The target, a DUF4351 domain-containing protein from Neisseriaceae (possibly just one domain of it): MNSAEGQEALESMVGQMLAAKLKQLGAPEEVVNRTVSSLSFDDIRKCLSLTEADLKKAFAKILLA

The starting antibody Fv: VH: EVQLQESGPGLVQPSQSLSITCTVSGFSDSLYNVHWVRQSPGKGLEWLGVIKILDILYYNAAFISRLSISKDNSKSQVFFKMNSLQTNDTAIYFCVRKEINRDYHPYWGQGTLVTVSA VL: DVLMTQTPLSLPVSLGDQASISCRSSQTLLNSKGKILLEWYLQKPGQSPKLLIYKASNRFSGVPDRFSGSGSGTDFTLKISRVEAADLGVYYCFQDYSPSSTFGGGTKLEIK

Backbone model:
Amino acid sequence: MNSAEGQEALESMVGQMLAAKLKQLGAPEEVVNRTVSSLSFDDIRKCLSLTEADLKKAFAKILLA
Amino acid sequence: EVQLQESGPGLVQPSQSLSITCTVSGFSDSLYNVHWVRQSPGKGLEWLGVIKILDILYYNAAFISRLSISKDNSKSQVFFKMNSLQTNDTAIYFCVRKEINRDYHPYWGQGTLVTVSA
Amino acid sequence: DVLMTQTPLSLPVSLGDQASISCRSSQTLLNSKGKILLEWYLQKPGQSPKLLIYKASNRFSGVPDRFSGSGSGTDFTLKISRVEAADLGVYYCFQDYSPSSTFGGGTKLEIK
Repeated sequence: MNSAEGQEALESMVGQMLAAKLKQLGAPEEVVNRTVSSLSFDDIRKCLSLTEADLKKAFAKILLA
Repeated sequence: EVQLQESGPGLVQPSQSLSITCTVSGFSDSLYNVHWVRQSPGKGLEWLGVIKILDILYYNAAFISRLSISKDNSKSQVFFKMNSLQTNDTAIYFCVRKEINRDYHPYWGQGTLVTVSA
Repeated sequence: DVLMTQTPLSLPVSLGDQASISCRSSQTLLNSKGKILLEWYLQKPGQSPKLLIYKASNRFSGVPDRFSGSGSGTDFTLKISRVEAADLGVYYCFQDYSPSSTFGGGTKLEIK
């Protein structure tokens, strides 16, 4: 119960961290929000462990589409 | 109209590698995941892996040592490679596109039969 | 990986019967956003699987209301109120929650 609430708060915080990084890369807020909202906690952790260059490459594919 | 088409080799000899291309047409939205699923007579549907947006990859633990998935968005293609095939890898292989903006509604290809035989 | 246990393996019925198929996951499928990431598929011979139910209880477009899904957390049920010939085939549950996805072992709905 309480650990589930703590986990939800952590997931929200790391999601906001990734959203901030994607916005910094120049993506429109709507695209950033849809992208991040589609990701699981594990997905977000993988993205946050990438270099900024690798994240930029992976995200650029979404912007170009 | 959304269409998915798997293109594979049909027949593969034991110990060789399998490559399948999933070509997607008719989609306008770039937010999707592509799963790979196979079906063999003895095991039903078996999930193999997924490539998600941002090139995030997950694999079924039983296959992670010999499976790789990649994509080329410029050609709307997703690639599936599996090494070291054996006869029990004989199956119909599917690609499955899930549209994130439509509650992950799945679009299944028709499947491609891969037979592993000496 | 999440284990999906589906029962029964075979479910013989007469047309018009009610049918019930069970799926149990080794861990919760309820995510932090309150969504239950469980789906039900029907596969008829020679066809690709068709989605029946998503998010445990939502019927996919075109699926008759005689199909219903229910369940929470780890225990899920697909119910068919009056089986028709078009409903025969193999049913699979599918979880799409954890870092990996898993199908259940399948349930063959067949005529007695």

The site was mostly helical. VH reached a largely nonpolar patch formed by the target's Thr35, Leu39, Cys47, Ala58, Phe59 and Ile62, along with the charged Arg34, Asp43, Lys46 and Lys61. VL met Glu11, Ser37 and Asp42.

Below, antibody residues carry a VH or VL label, unlabeled residues are the target's, and numbering is sequential along each chain. All structures and binding effects here were computed, not measured. Each step mutated the best design so far, the template, and was compared with it.

The first step changed VH Ile56 to Ala and VL Ser32 to Arg. The isoleucine had rested against Asp43 and Cys47, and the serine had hydrogen-bonded to Glu11. The result was a large predicted loss, with no reliable model of the complex. Alanine may have been too small for its spot, or arginine too long.

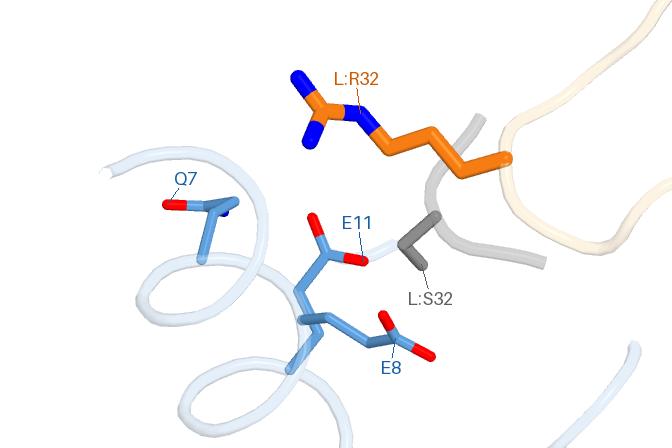
VL Ser32 to Arg near Gln7, Glu8 and Glu11, with the old side chain gray, the new one orange and target residues blue. Only one of the repeated predictions is pictured each time, with dashes for its possible hydrogen bonds; the discussion ignores those that don't recur across predictions.

Next came VH Asp55 to Glu, at a salt bridge with Lys61, and VL Lys33 to Tyr, at a hydrogen bond to the Ser37 backbone. This pair was inferior by the score, and its binding mode was uncertain. Glutamate kept the charge, so its extra length or the loss of the lysine may have mattered.

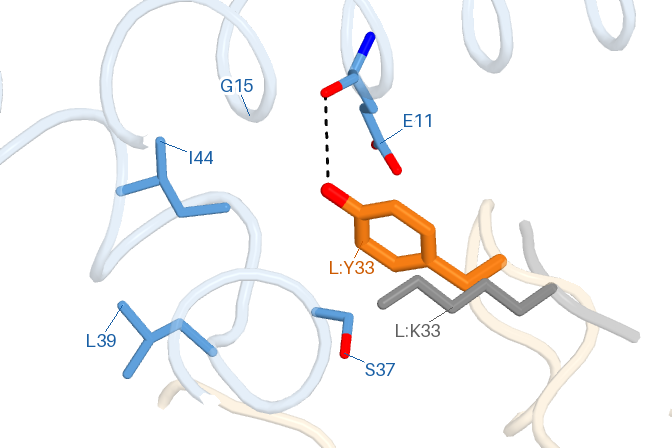
VL Lys33 to Tyr near Glu11, Ser37 and Leu39.

Step three took VH Ile100 to Leu, where it lay against Ser38, and VL Ser32 to Phe, at the Glu11 hydrogen bond. A predicted loss followed, without a dependable pose. A bulky ring may have suited the surface around Glu11 poorly, though leucine's different branching could also have contributed.

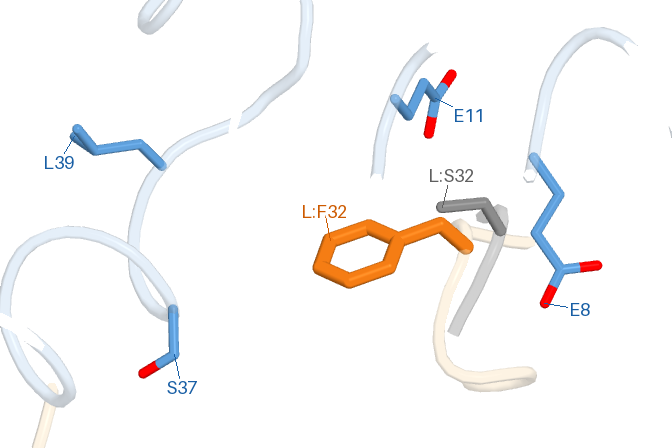
VL Ser32 to Phe near Glu8 and Glu11, overlaid on the template's pose.

In step four, VH Leu54 to Arg was paired with VL Lys33 to Ser. The leucine had nestled among Thr35, Cys47, Ala58, Phe59 and Ile62, while the lysine bonded to the Ser37 backbone. The variant was far inferior by the score and could not be placed with confidence. Burying a charge in that greasy pocket was a likely cost.

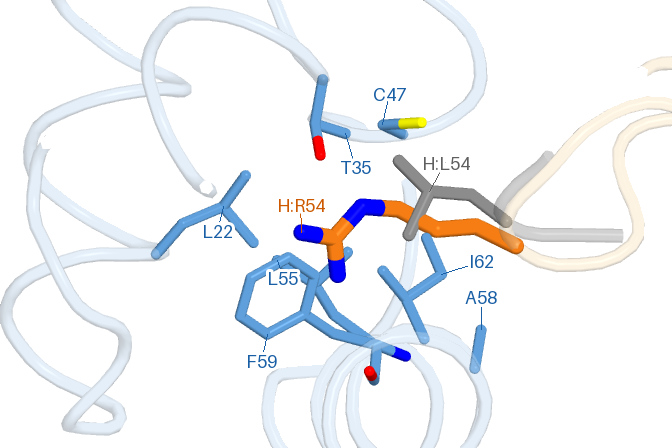
VH Leu54 to Arg among Cys47, Phe59 and Ile62, overlaid on the template's pose.

Step five combined VH Ser30 to Leu, VH Ile56 to Arg and VH Ile100 to Val. The old side chains had touched Ala65, Asp43 and Cys47, and Ser38, respectively. The predicted loss was large, and no clear pose emerged. Arginine might seem a natural partner for Asp43, but VH Lys52 already paired with that acid, and room may have been short.

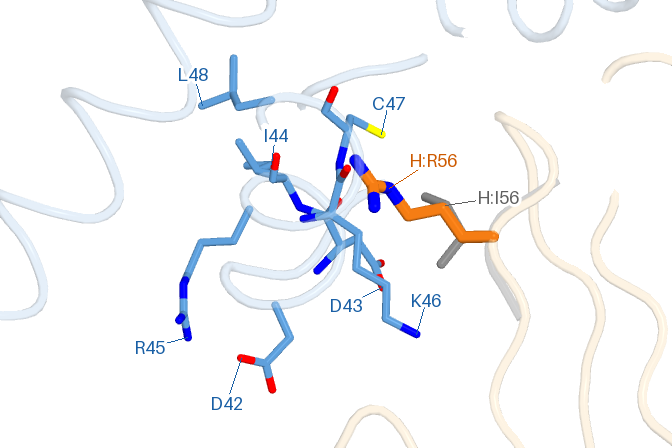
VH Ile56 to Arg near Asp43, Lys46 and Cys47, overlaid on the template's pose.

Step six changed VH Leu31 to Tyr and VH Ile56 to Val. The leucine had leaned on Arg34 and Ile62, the isoleucine on Asp43 and Cys47. Together they gave a large predicted gain and became the template.

The tyrosine kept the old contacts, reached Thr35 and Ser38, and hydrogen-bonded to Thr35. The valine retained only Asp43. Elsewhere, VH Ser30 loosened from Ala65 and VH Tyr58 stopped packing against Asp43, though it still hydrogen-bonded there. A broad ring with a polar tip plausibly suited this mixed surface, but neither mutation was tested alone.

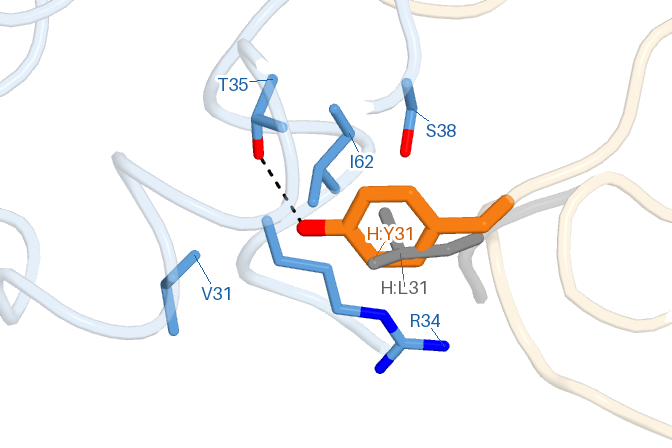
VH Leu31 to Tyr beside Arg34, Thr35, Ser38 and Ile62.

Step seven made VH Ser28 to Ala, VH Asp29 to Glu and VH Val56 to Arg. The serine had no lasting target contact, the aspartate formed a salt bridge with Arg34, and the valine touched Asp43. By the score this was far inferior, with no trustworthy pose. Arginine again seemed a poor match for a compact site, although the longer acid could also have disturbed the bridge.

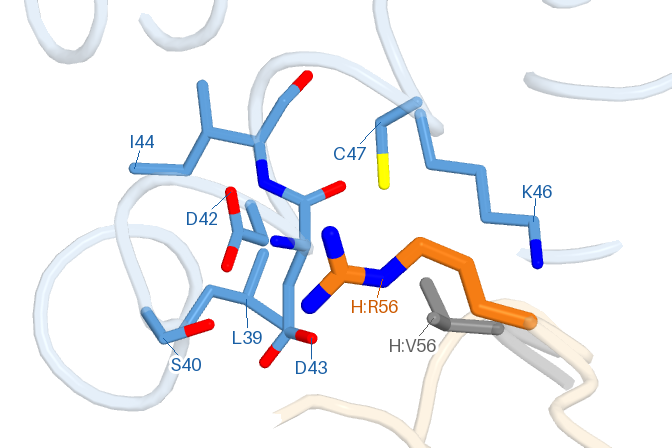
VH Val56 to Arg near Asp43, Lys46 and Cys47, overlaid on the template's pose.

The eighth step brought VH Asp29 to Asn, VH Tyr31 to Asp and VH Leu54 to Ile. These altered the Arg34 salt bridge, the ring bonded to Thr35, and the leucine in the Phe59 pocket. A large predicted loss resulted, leaving the complex unresolved. Neutralizing the bridge and removing the ring probably both weakened the hold around Arg34.

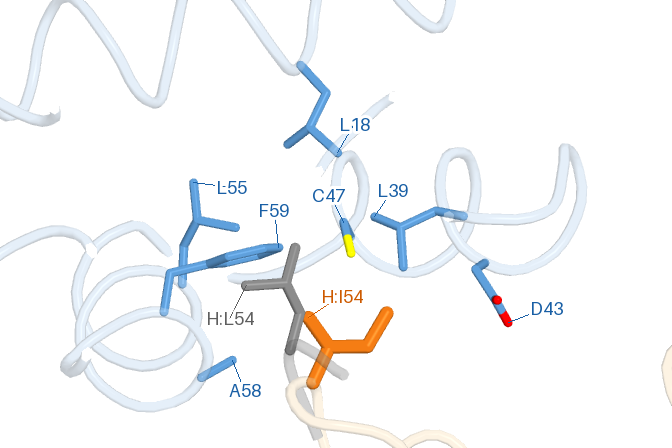
VH Leu54 to Ile among Leu39, Cys47, Ala58 and Phe59.

Step nine tried VH Asp29 to Met, VH Tyr31 to Leu and VH Ile100 to Val, at the contacts with Arg34, the Thr35 area and Ser38. It came out far inferior by the score, and its placement was doubtful. Methionine could not form the salt bridge, and going back to leucine gave up the hydroxyl that bonded to Thr35, either of which might have hurt.

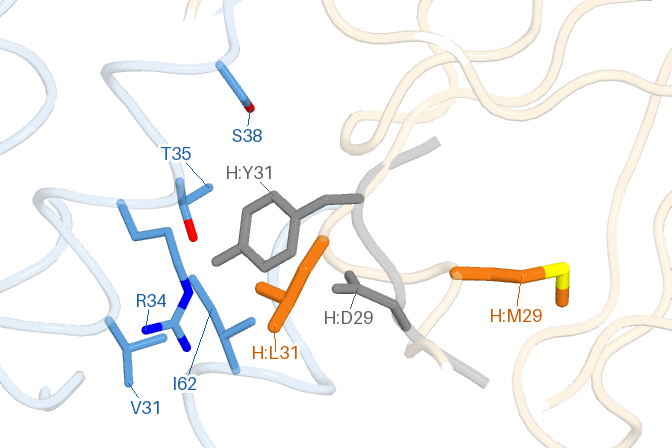
VH Tyr31 to Leu and VH Asp29 to Met near Arg34, Thr35 and Ile62.

Step ten stayed within CDR-H2, with VH Leu54 to Phe, VH Asp55 to Ser and VH Tyr58 to Ser. The leucine had filled the pocket, the aspartate had touched Ala58 and paired with Lys61, and the tyrosine had hydrogen-bonded to Asp43 and lain against Lys46. The predicted loss was large, with no convincing pose. The serines likely gave up important polar contacts, so phenylalanine's own fit remained unclear.

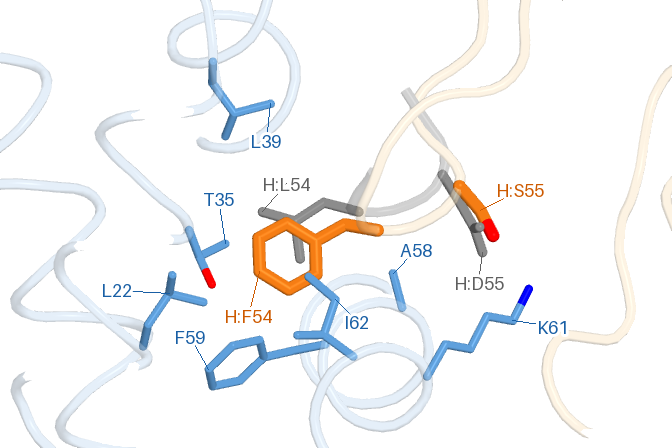
VH Leu54 to Phe and VH Asp55 to Ser near Phe59, Lys61 and Ile62, overlaid on the template's pose.

Step eleven introduced VH Tyr31 to Trp, VH Leu57 to Tyr and VL Pro99 to Ala. The tyrosine had covered Arg34, Thr35, Ser38 and Ile62, the leucine's backbone had bonded to Lys46, and the proline had pressed on Asp42. The variant was inferior by the score.

Tryptophan kept most of the packing but lost Ser38 and the Thr35 hydrogen bond, and alanine only grazed Asp42. The backbone bond to Lys46 survived, and VH Ser30 gained one to the Lys61 backbone. The missing hydroxyl and the thinner contact at Asp42 may have outweighed that addition.

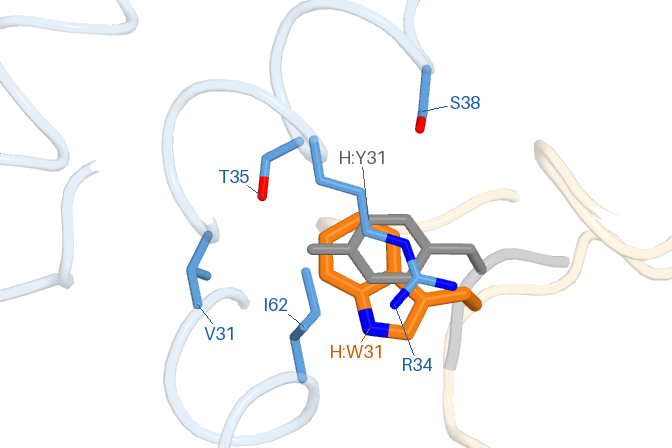
VH Tyr31 to Trp beside Arg34, Thr35, Ser38 and Ile62.

Step twelve combined VH Ser30 to Pro, VL Ser32 to Val and VL Lys35 to Glu. The VH serine had only brushed Ile62 and Ala65, the VL serine had touched Gln7 and bonded to Glu11, and the lysine had no stable contact. This set produced a predicted gain and was carried forward.

Proline settled against Ile62 and Ala65. Valine stayed on Gln7 without the Glu11 hydrogen bond, and glutamate made no lasting contact. Better nonpolar packing by the proline, perhaps with a stiffer loop, was a plausible reason, though the credit could not be divided.

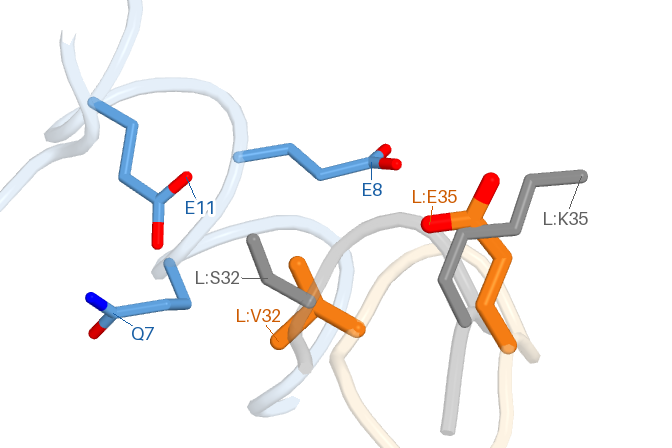
VL Ser32 to Val and VL Lys35 to Glu, with Gln7, Glu8 and Glu11.

Step thirteen changed VH Val56 to Thr, against Asp43, and VL Pro99 to Lys, against Asp42. It brought a large predicted loss and no credible pose. Threonine is close to valine in shape, so its polarity may have been unwelcome, or lysine may have been too long despite the acid next door.

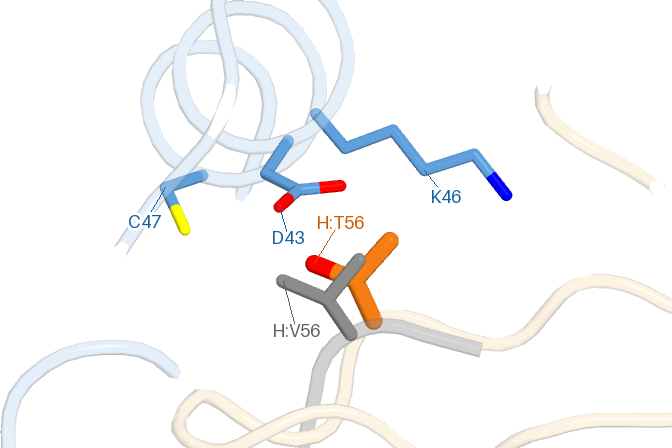
VH Val56 to Thr near Asp43, Lys46 and Cys47, overlaid on the template's pose.

In step fourteen the mutations were VH Asp29 to Tyr, VH Tyr31 to Lys and VH Leu54 to Ile. They replaced the Arg34 salt bridge partner, the ring on Arg34, Thr35 and Ile62, and the pocket leucine. The design was far inferior by the score, its pose uncertain. Removing an acid and adding a positive charge beside Arg34 probably turned attraction into repulsion.

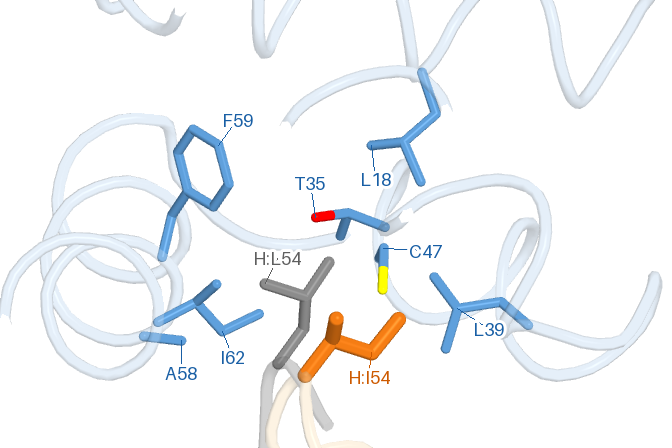
VH Leu54 to Ile among Thr35, Cys47, Phe59 and Ile62, overlaid on the template's pose.

Step fifteen made VH Tyr31 to Glu, VH Val56 to Asp and VH Ile100 to Asn, at side chains that had packed on the Thr35 area, Asp43 and Ser38. A large predicted loss came with no settled binding mode. Glutamate could in principle pair with Arg34 but lacked the ring's surface, and the new aspartate probably repelled Asp43.

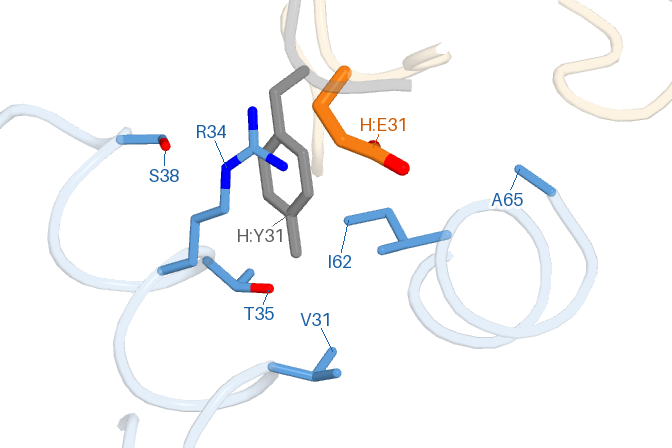
VH Tyr31 to Glu near Arg34, Thr35 and Ile62, overlaid on the template's pose.

Step sixteen joined VH Tyr31 to Asp, VH Ile53 to Thr and VL Pro99 to Asp. The tyrosine and isoleucine had shared Thr35 and Ile62, with the isoleucine also reaching Leu39, and the proline had touched Asp42. This was far inferior by the score and yielded no reliable pose. It likely stripped cover from the nonpolar patch while setting an acid against Asp42.

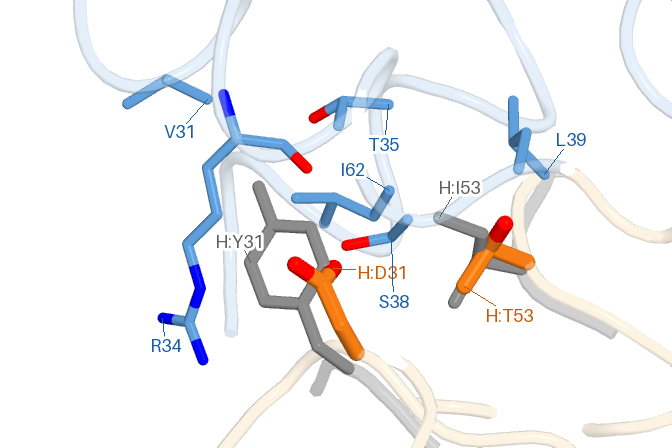
VH Tyr31 to Asp and VH Ile53 to Thr near Thr35, Leu39 and Ile62, overlaid on the template's pose.

Step seventeen changed VH Arg102 to Glu, VH Asp103 to Glu and VL Pro99 to Thr. Only the proline had held a steady contact, with Asp42. The outcome was a predicted gain, and all three were kept.

Threonine still packed on Asp42, while neighboring VL Ser98 gained a hydrogen bond to it and VH Tyr31 gained one to the Val31 backbone. Replacing proline may have let the VL loop adjust, with threonine supplying enough bulk to stay in touch. Neither glutamate held a target contact, so the contacts did not explain any part they played.

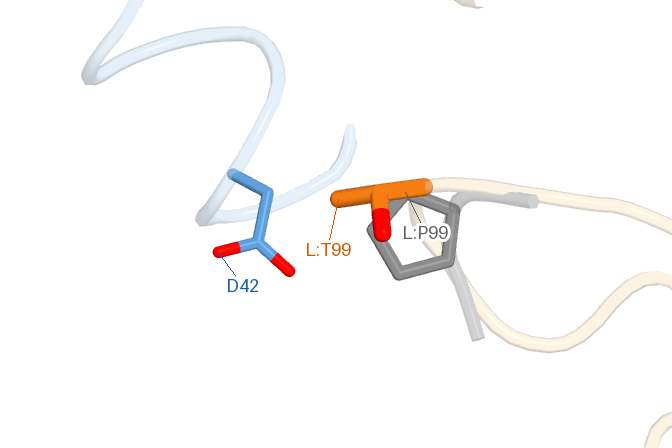
VL Pro99 to Thr beside Asp42.

That design was the best overall, far superior to the start by the score and with a confidently modelled interface. It carried VH Pro30, Tyr31, Val56, Glu102 and Glu103, plus VL Val32, Glu35 and Thr99.

Its sequences: VH: EVQLQESGPGLVQPSQSLSITCTVSGFSDPYYNVHWVRQSPGKGLEWLGVIKILDVLYYNAAFISRLSISKDNSKSQVFFKMNSLQTNDTAIYFCVRKEINEEYHPYWGQGTLVTVSA VL: DVLMTQTPLSLPVSLGDQASISCRSSQTLLNVKGEILLEWYLQKPGQSPKLLIYKASNRFSGVPDRFSGSGSGTDFTLKISRVEAADLGVYYCFQDYSTSSTFGGGTKLEIK

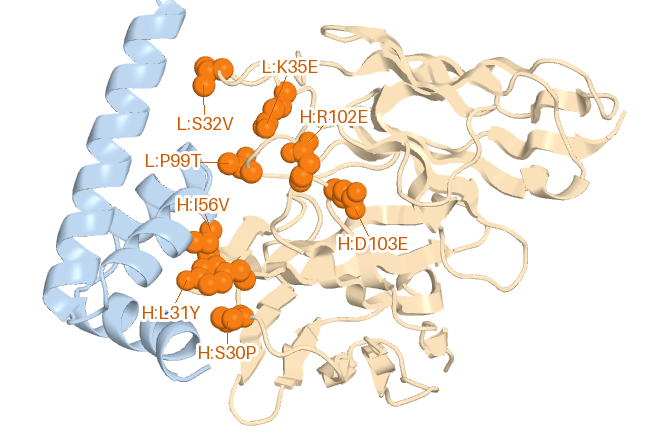
The whole final complex, with the target pale blue, the binder pale orange and side chains that differ from the start as orange spheres.

Because mutations always came in groups, the preferences at single positions are inferences. The predictions favor a nonpolar core, with VH Ile53 on Thr35, Leu39 and Ile62, VH Leu54 against Cys47, Ala58 and Phe59, and VH Pro30 on Ile62 and Ala65. Beside it they favor tyrosine at VH 31, offering both a ring for packing and a hydrogen bond to Thr35.

Around that core, they favor matched polar partners: VH Asp29 for Arg34, VH Asp55 for Lys61, and VH Lys52 and VH Tyr58 for Asp43. Compact, uncharged side chains suit the other contacts, with VH Val56 on Asp43, VH Ile100 on Ser38, VL Val32 by Glu11, and VL Thr99 next to VL Ser98 at Asp42.

The predictions argue against charges at VH 31, 54 and 56 or VL 99, bulky residues at VL 32, and giving up the salt bridges. A nearby opposite charge on the target was not enough reason to add one to the binder, as every variant that put one in place of a packing side chain was a predicted loss.